Antibody substitutions against a Methanomicrobiales STAS domain

The target is a STAS domain-containing protein from Methanomicrobiales.

Target sequence: MTSENTEINLLHTLRKEAGSALKVDIWYEGEIWVFHPVGSIDTGTCGDLEVTLIEGIQQGMRWIVLDMTDVRYISSAGIRVLILGAKTLKQKNGELKLSTLNKTVEEIIQMTGLKKVIPVYPDNQSAIHSFSTKE

Starting antibody Fv, with each chain numbered sequentially: VH: QVQLVQSGAEVKKPGASVKVSCKASGYTEDFDFMHWVRQAPGQGLEWMGRIDLDDGETKYAPRLQDRVTMTRDTSTSTVYMELSSLRSEDTAVYYCARQDLLSLEYWGQGTTVTVSS VL: DVVMTQSPLSLPVTLGQPASISCKSSQSLLYGGGISFLNWFQQRPGQSPRRLIYETSNRSSGVPDRFSGSGSGTDFTLKISRVEAEDVGVYYCMQLSHFPATFGQGTRLEIK

The predicted pose of the binder on its target:
């Protein structure tokens, strides 16, 4: 057993409300932060996600999982926010990972080639564990 | 702003090969694709294939796959398209175009290849 | 292959009048959330193609608002509300969500 209770007991949510259009729930496990946007990430909502990601990185977050369970679809504007977040994290020796894509979003991610720069996992736990399996 | 600058015009004989270069400058992403599209005189646009700028994986139009080869040099941000066993119907303007998501946002100036005996 | 069929292929238009170009795909370009990945390009005489519209209705940067795109699934339209002399050229629809990527035949717009 780990020293601080199991990962289940450490999974708690730090809710961060976006300005107006996109709800983003935030929680963490150890040093890994999970952002859970609810709804579509498009021109009208992607700014809220961008602000939330960039502010988190400015506050010291480095290992971020974007939980896509409740993201119905993503537009070109949304994809550019993911790219910005991934690049910003890489510059600070962090990483952005995606989890739990639906079929529509997965097809878009594959067709754009984005999965080569932003790793994708089937669920939050596999994404979280992937940070600890490196060296 | 992305700019795509292609190599100069070529005149070739039937049976030869041609290799056209396309150099990218400005903002670029490693995960995108570079496409090649050609246009015969007075005709429409024909997609030839694309190359993955990150790992070099290629996909070619089925009608050309036996004759076309695409490569890239990441150190110079340059992509190459080579068409072998040239025929007179390969006379065309050859364009590179940079994929942006599910579209072709930036286009090179075109390279005229003339195949004549 | 997905066949992209444009009509008309030749479109003479009086300056200041509207123009409309149809594009039909042999397979649906519709994705979840109502997004169709249909692109429009303009090629002026002697120039490279230039992107006008992506995702059916989104104008590229620098494209005048007299250009608009609409449609869904298999049926798409490019409209020019008031044709100007600089709009002379050939217009192509295009898809790259199905392999191989394919273009329409082109529509030549001319001022009469």
């Amino acid at each position: 057993m780990t020293s601080e209770n199991t990962e289940i007991n450490l999974l708690h949510t730090l809710r961060k409300e976006a300005g107006s259009a996109l709800k983003v729930d935030i929680w963490y496990e150890g040093e890994i932060w999970v952002f859970h946007p609810v709804g579509s990430i498009d021109t009208g909502t992607c700014g809220d996600l961008e602000v939330t990601l960039i502010e988190g990185i400015q506050q010291g977050m480095r290992w971020i999982v974007l939980d896509m369970t409740d993201v119905r679809y993503i537009s070109s504007a949304g994809i550019r926010v993911l790219i910005l977040g991934a690049k910003t994290l890489k510059q600070k020796n962090g990483e952005l990972k995606l989890s739990t894509l639906n079929k529509t979003v997965e097809e878009i991610i594959q067709m754009t080639g984005l999965k080569k720069v932003i790793p994708v996992y089937p669920d939050n736990q596999s994404a979280i564990h992937s940070f600890s399996t490196k060296e | 702003q992305v700019q795509l600058v292609q190599s100069g015009a070529e005149v070739k004989k039937p049976g030869a090969s041609v290799k056209v270069s396309c150099k990218a400058s400005g903002y670029t992403e490693d995960f995108d694709f570079m496409h090649w599209v050609r246009q015969a005189p007075g005709q429409g646009l024909e997609w030839m294939g694309r190359i993955d700028l990150d790992d070099g994986e290629t996909k070619y139009a089925p009608r050309l796959q036996d004759r076309v080869t695409m490569t890239r040099d990441t150190s110079t941000s340059t992509v190459y398209m080579e068409l072998s066993s040239l025929r007179s119907e390969d006379t065309a303007v050859y364009y590179c175009a940079r994929q942006d998501l599910l579209s072709l946002e930036y286009w090179g100036q075109g390279t005229t290849v003339t195949v004549s005996s | 292959d997905v066949v992209m069929t444009q009509s008309p292929l030749s479109l003479p238009v009086t300056l200041g009048q509207p123009a409309s170009i149809s594009c039909k795909s042999s397979q649906s370009l519709l994705y979840g959330g109502g997004i169709s990945f249909l692109n429009w390009f303009q090629q002026r005489p002697g120039q490279s193609p230039r992107r006008l519209i992506y995702e059916t209705s989104n104008r590229s940067s620098g494209v005048p608002d007299r250009f608009s795109g609409s449609g869904s699934g298999t049926d798409f339209t490019l409209k020019i509300s008031r044709v100007e002399a600089e709009d002379v050229g050939v217009y192509y629809c295009m898809q790259l969500s199905h392999f191989p990527a394919t273009f329409g035949q082109g529509t030549r717009l001319e001022i009469k």

Every structure and binding effect described here is a computational prediction, not a measurement.

1. Light Ile35, in CDR-L1, rests against target Tyr73. Is the predicted effect of changing isoleucine 35 to leucine on affinity positive, negative, or null? Positive. Leucine keeps that contact and also reaches target Ser75, perhaps because it branches farther from the backbone. Elsewhere, heavy Tyr27 hydrogen-bonds to target Lys87 and heavy Leu101 meets target Arg80. This candidate replaces the start as the reference, the best design so far.

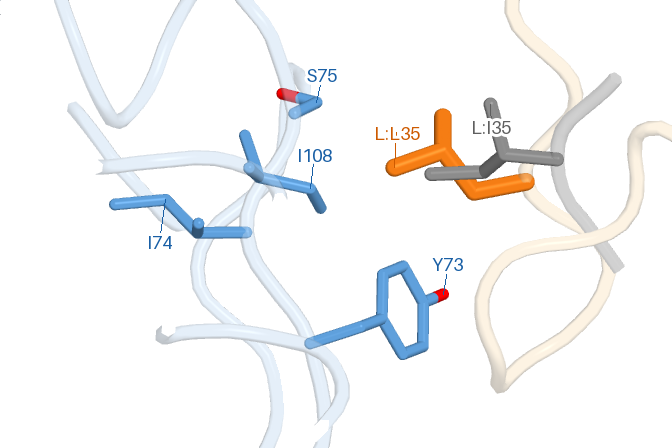
Light isoleucine 35 (gray) to leucine (orange) is shown with target Tyr73, Ser75 and Ile108 (blue). These views use one predicted model apiece and draw its polar contacts as dashes; the text follows the consensus of the predictions, so the two can differ.

2. Heavy Asp52 (CDR-H2) forms a salt bridge with target Lys116, and heavy Gln99 (CDR-H3) hydrogen-bonds to the backbone of target Met111. Does changing both aspartate 52 and glutamine 99 to methionine leave affinity intact? No, predicted affinity drops. The pose shifts, with heavy Met52 against target Val117 and heavy Met99 grazing target Thr112. Losing two polar links is a likely cause, though their shares are unknown. The reference stands.

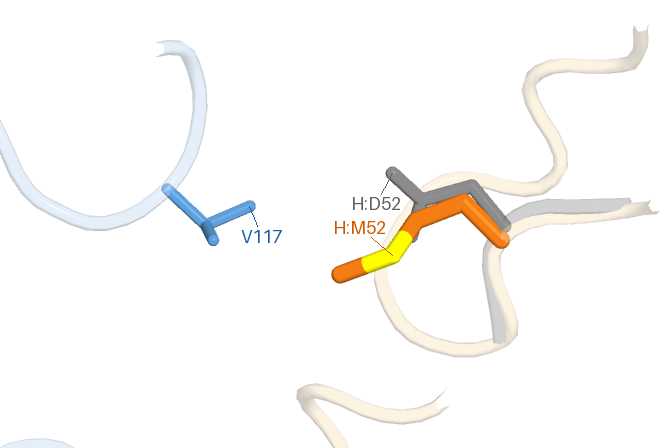
Heavy aspartate 52 to methionine appears near target Val117, with the old binder laid onto the new pose.

3. Light Ser97 (CDR-L3) only brushes target Met111. So if I change serine 97 to histidine, does binding go down? No, it is predicted to hold about steady. Histidine makes similarly marginal contact, and light Arg51 nears the like-charged target Arg80 without evident cost. The substitution is not kept.

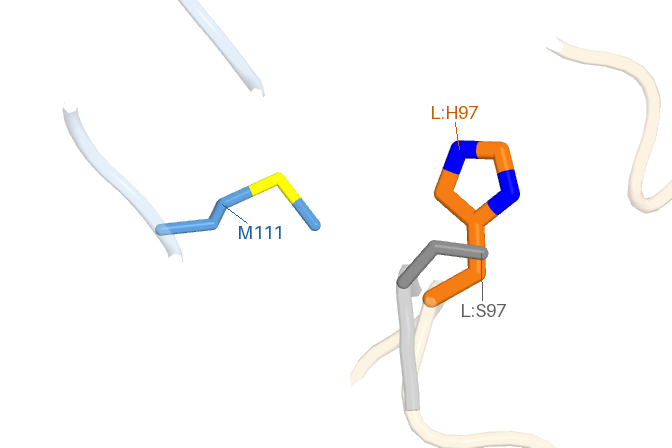
Light serine 97 to histidine is shown beside target Met111.

4. Light Phe37 (CDR-L1) lies against target Ile108, while light Ala101 (CDR-L3) has no lasting contact. What happens to binding when the binder carries phenylalanine 37 to leucine and alanine 101 to proline? Predicted binding improves greatly. Light Leu37 meets target Met111, heavy Leu102 reaches target Ile79, and heavy Asp54 pairs with target Lys116. The smaller leucine may let the surfaces settle together, or proline, still off the target, may stiffen its loop. Both enter the reference.

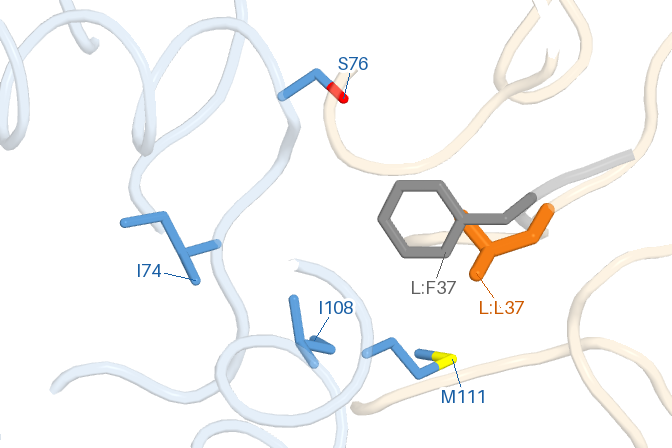
Light phenylalanine 37 to leucine appears with target Ile108 and Met111.

5. Light Leu35 now touches target Tyr73, Ser75 and Ile108; light Pro100 (CDR-L3) makes no regular contact. Is the effect of leucine 35 to valine with proline 100 to serine positive, negative, or null? Strongly negative for predicted affinity. Valine retains only target Tyr73, and serine gains nothing. Shorter reach, a looser loop, or both could be responsible. Neither is kept.

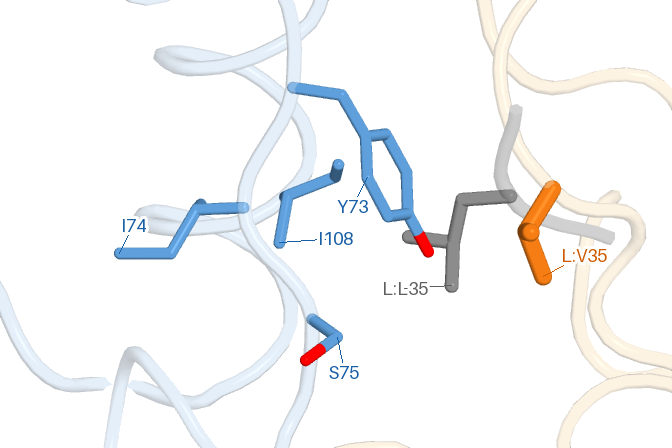
Light leucine 35 to valine is shown with target Tyr73, Ser75 and Ile108.

6. Light Tyr31 (CDR-L1) covers target Thr104, Ile108 and Met111. Does tyrosine 31 to asparagine leave affinity intact? No, computed affinity falls sharply. A backbone hydrogen bond with target Thr104 replaces all that packing, suggesting that a small polar residue suits this largely nonpolar helix face poorly. The reference is unchanged.

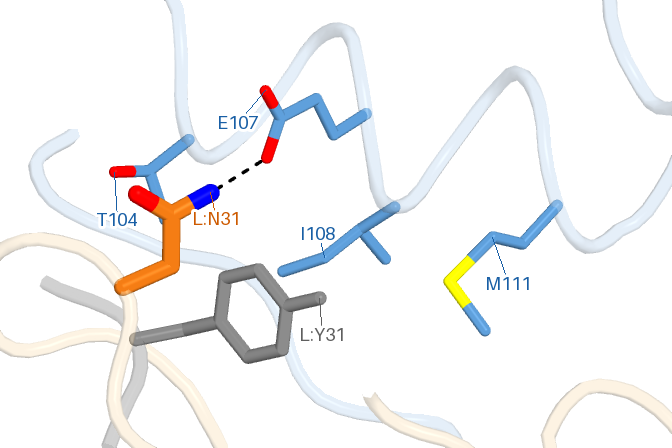
Light tyrosine 31 to asparagine appears with target Thr104, Ile108 and Met111.

7. Light Gly34 skims target Tyr73, next to light Leu35 on target Tyr73, Ser75 and Ile108. So if I change glycine 34 to arginine and leucine 35 to lysine, does binding go down? Yes, predicted binding drops steeply. Both touch target Tyr73, and arginine hydrogen-bonds to target Ser40, but leucine's other contacts vanish. Lost packing or added positive charge may explain the result. Both are discarded.

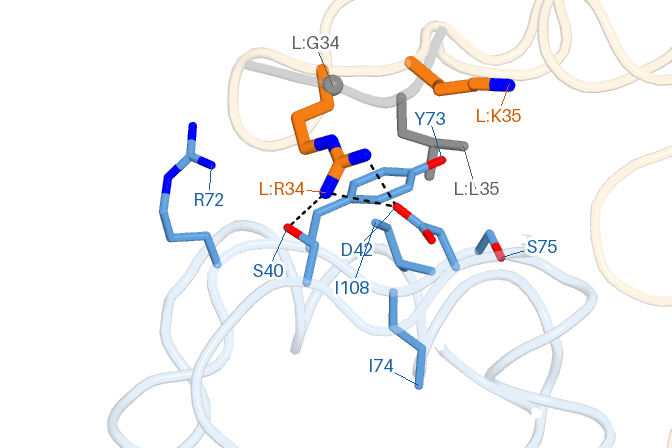
Light glycine 34 to arginine and leucine 35 to lysine appear with target Ser40 and Tyr73.

8. Heavy Leu101 (CDR-H3) nestles among target Ser76, Ile79, Arg80 and Thr112; light Asn58 (CDR-L2) grazes target Thr43. What happens to binding with leucine 101 to asparagine and asparagine 58 to serine? It is predicted to deteriorate greatly. Heavy Asn101 hydrogen-bonds to the backbone of target Ser76 but loses target Arg80 and Thr112, while light Ser58 has no stable contact. Reduced hydrophobic burial seems the likelier cause. The reference stands.

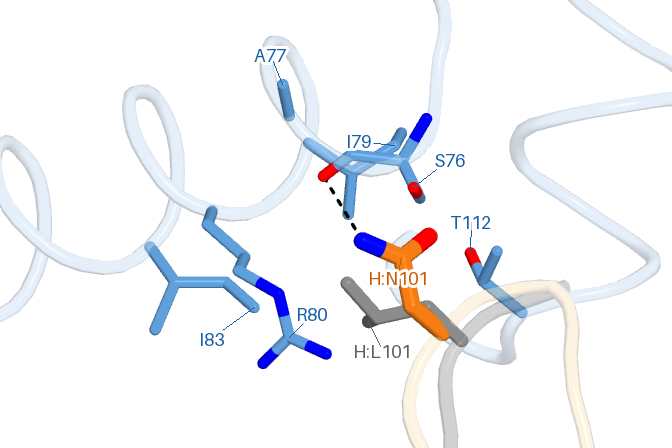
Heavy leucine 101 to asparagine is shown among target Ser76, Ile79, Arg80 and Thr112.

9. Heavy Asp55 (CDR-H2) forms a salt bridge with target Lys116; light Gly32 (CDR-L1) brushes target Arg72, Tyr73 and Thr104. Is the effect of aspartate 55 to glutamate with glycine 32 to glutamine positive, negative, or null? Negative for modelled affinity. Glutamate touches target Lys116, but neither it nor heavy Asp54 forms a salt bridge there. Glutamine rests on target Thr104. The longer acid may misplace its charge, or the light loop may need glycine's flexibility. Neither is retained.

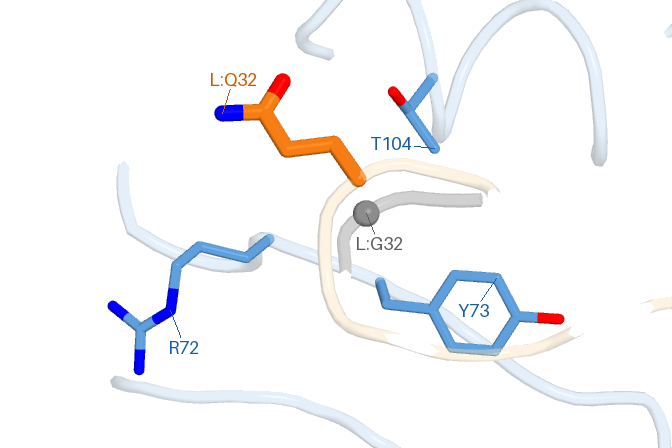
Light glycine 32 to glutamine appears with target Arg72, Tyr73 and Thr104.

10. Heavy Tyr27 (CDR-H1) now hardly reaches target Lys87, whereas heavy Leu102 (CDR-H3) sits among target Ile79, Ile108, Met111 and Thr112. Do tyrosine 27 to phenylalanine and leucine 102 to arginine leave affinity intact? No, predicted affinity drops greatly. No reliable pose emerges, so contacts cannot explain this, though a charge in that hydrophobic patch is a plausible cause. The reference remains.

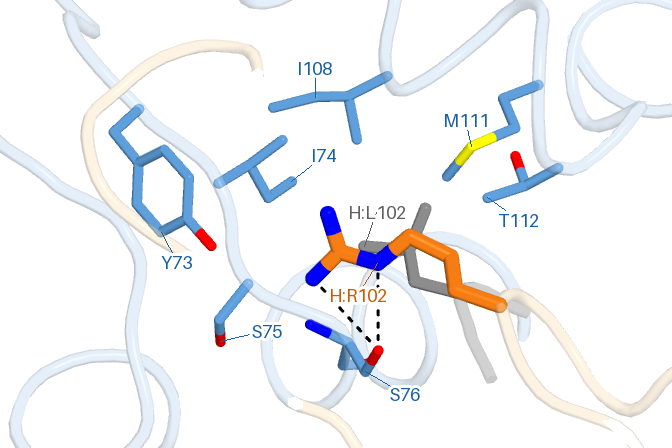
Heavy leucine 102 to arginine is shown with target Ile108, Met111 and Thr112.

11. Heavy Tyr27 skims target Lys87, and light Tyr31 covers target Thr104, Ile108 and Met111. So if I change tyrosine 27 to tryptophan and tyrosine 31 to phenylalanine, does binding go down? No, computed binding stays about level. Tryptophan finds no lasting partner, while phenylalanine keeps target Thr104 and Ile108, suggesting that the hydroxyl of light Tyr31 is dispensable. Neither is adopted.

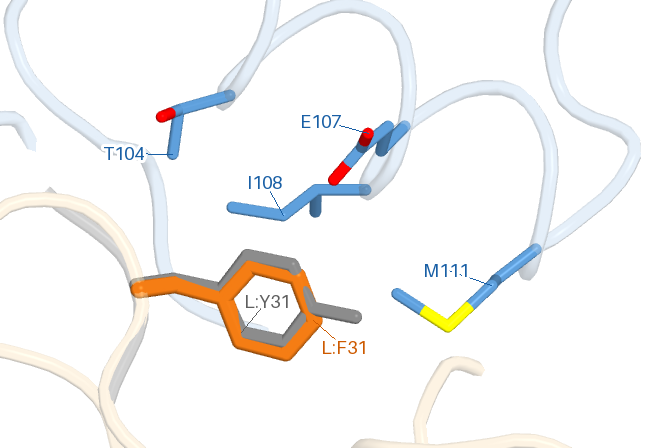
Light tyrosine 31 to phenylalanine appears with target Thr104, Ile108 and Met111.

12. Light Leu35 spans target Tyr73, Ser75 and Ile108. What happens to binding on reverting leucine 35 to isoleucine? It is expected to deteriorate. Isoleucine holds only target Tyr73, despite adding a backbone hydrogen bond there. Leucine's shape again appears to give better reach, and it stays.

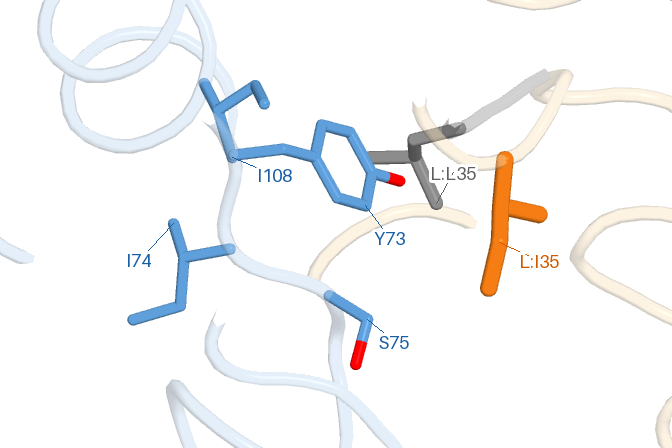
Light leucine 35 to isoleucine is shown with target Tyr73, Ser75 and Ile108.

13. Light Tyr31 lies across target Thr104, Ile108 and Met111, and light Gly34 grazes target Tyr73. Is the effect of tyrosine 31 to leucine with glycine 34 to arginine positive, negative, or null? Negative for predicted affinity. The new leucine touches only target Met111, which light Leu37 loses, and arginine leans on target Tyr73. Either substitution could be disturbing the loop's fit. The reference stands.

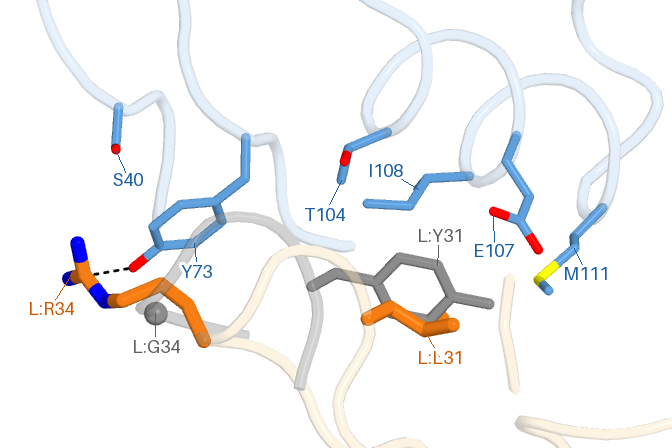
Light tyrosine 31 to leucine and glycine 34 to arginine appear with target Tyr73 and Met111.

14. Heavy Gln99 hydrogen-bonds to the backbone of target Met111, and heavy Leu101 contacts target Ser76, Ile79, Arg80 and Thr112. Do glutamine 99 to isoleucine and leucine 101 to glutamine leave affinity intact? No, modelled affinity falls sharply. The pose is too uncertain to read, but removing a hydrogen-bonding side chain and a hydrophobic anchor could each be costly. Both are set aside.

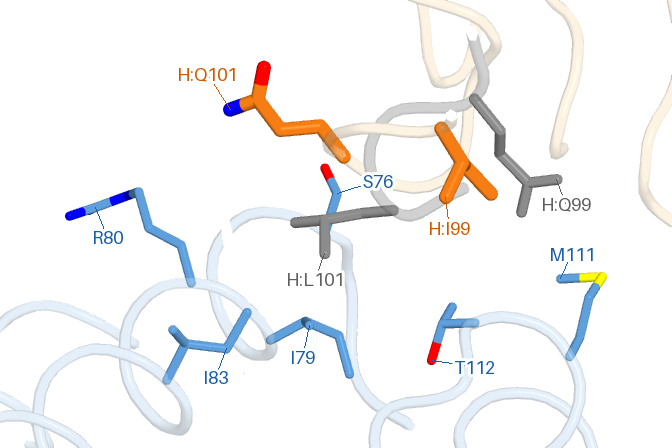
Heavy glutamine 99 to isoleucine and leucine 101 to glutamine appear with target Ile79, Arg80 and Met111.

15. Heavy Leu101 has those same contacts in the reference. So if I change only leucine 101 to glycine, does binding go down? Yes, predicted binding drops greatly. There is no dependable pose to inspect, but this lone substitution shows that the position matters, probably through packing and perhaps loop rigidity. Leucine stays.

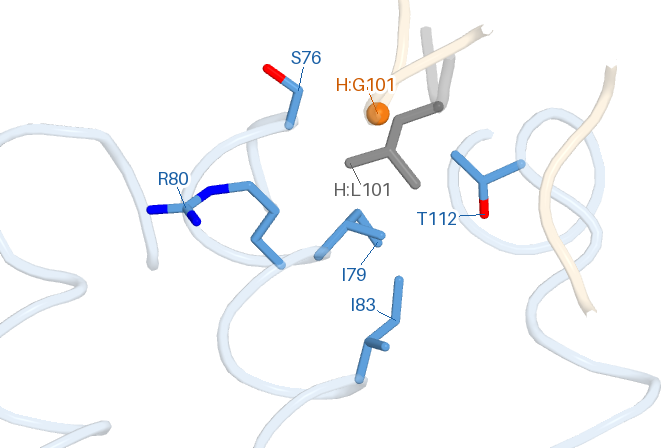
Heavy leucine 101 to glycine is shown among target Ser76, Ile79, Arg80 and Thr112.

16. Light Tyr31 covers target Thr104, Ile108 and Met111, while light Leu96 (CDR-L3) just brushes target Met111. What happens to binding with tyrosine 31 to leucine and leucine 96 to methionine? Predicted binding improves. Light Leu31 settles on target Ile108, which light Leu35 releases; methionine remains marginal, and heavy Phe33 regains target Gly113. These contacts do not clearly explain the gain. Candidate 13 also carries light Leu31, so the accompanying substitution evidently matters. Both join the reference.

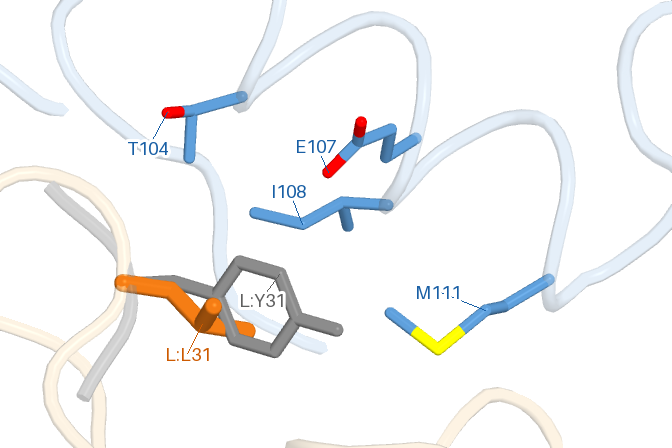
Light tyrosine 31 to leucine appears with target Thr104, Ile108 and Met111.

17. In CDR-H2, heavy Leu53 has no regular contact, and heavy Asp54 forms a salt bridge with target Lys116. Is the effect of leucine 53 to proline with aspartate 54 to serine positive, negative, or null? Roughly null for predicted affinity. Serine scarcely reaches the lysine. Heavy Asp52 may suffice there, or new contacts may compensate: heavy Tyr27 with target Lys87, and heavy Phe31 with target Ile83. The reference is unchanged.

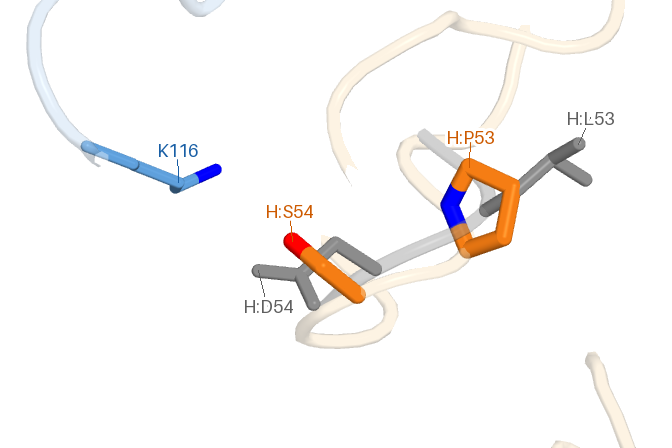
Heavy leucine 53 to proline and aspartate 54 to serine appear with target Lys116.

The best design is candidate 16, predicted to bind far better than the start. Its substitutions are all in the light chain: tyrosine 31, isoleucine 35 and phenylalanine 37 to leucine, leucine 96 to methionine, and alanine 101 to proline.

Final sequence: VH: QVQLVQSGAEVKKPGASVKVSCKASGYTEDFDFMHWVRQAPGQGLEWMGRIDLDDGETKYAPRLQDRVTMTRDTSTSTVYMELSSLRSEDTAVYYCARQDLLSLEYWGQGTTVTVSS VL: DVVMTQSPLSLPVTLGQPASISCKSSQSLLLGGGLSLLNWFQQRPGQSPRRLIYETSNRSSGVPDRFSGSGSGTDFTLKISRVEAEDVGVYYCMQMSHFPPTFGQGTRLEIK

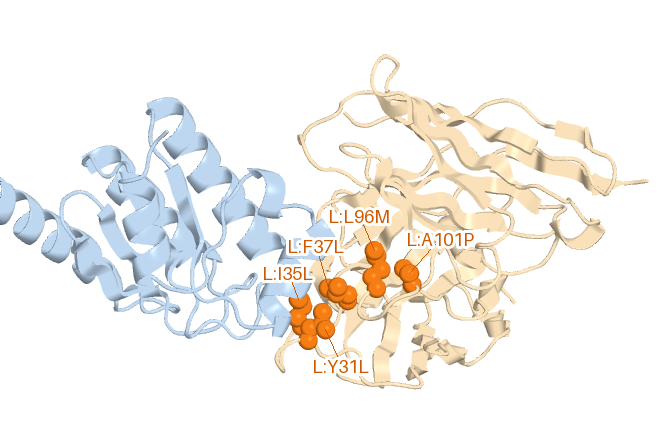
The final complex shows the target in pale blue and the binder in pale orange, with side chains that differ from the start as orange spheres.

The predictions favor a hydrophobic center, with heavy Leu101 against target Ser76, Ile79 and Arg80, and heavy Leu102 against target Ile79, Ile108, Met111 and Thr112. Alongside it, they favor leucine at light 35, reaching target Tyr73 and Ser75, and an aromatic ring or, depending on context, leucine at light 31 over target Ile108. Light Leu37 with Pro101, and light Leu31 with Met96, are supported only as pairs.

Around this center, the favored design sets acids against the target's basic residues: heavy Glu29 at target Lys87, heavy Asp100 at target Arg80, and heavy Asp52 and the apparently replaceable Asp54 at target Lys116. Heavy Gln99 hydrogen-bonds to the backbone of target Met111, and light Glu55 to target Ser76.

The predictions disfavor glycine at heavy 101, asparagine at light 31 and isoleucine at light 35. Paired substitutions also caution against polar or charged residues at heavy 101 and 102, nonpolar ones at heavy 52 and 99, valine at light 35, and positive charges at light 34 and 35.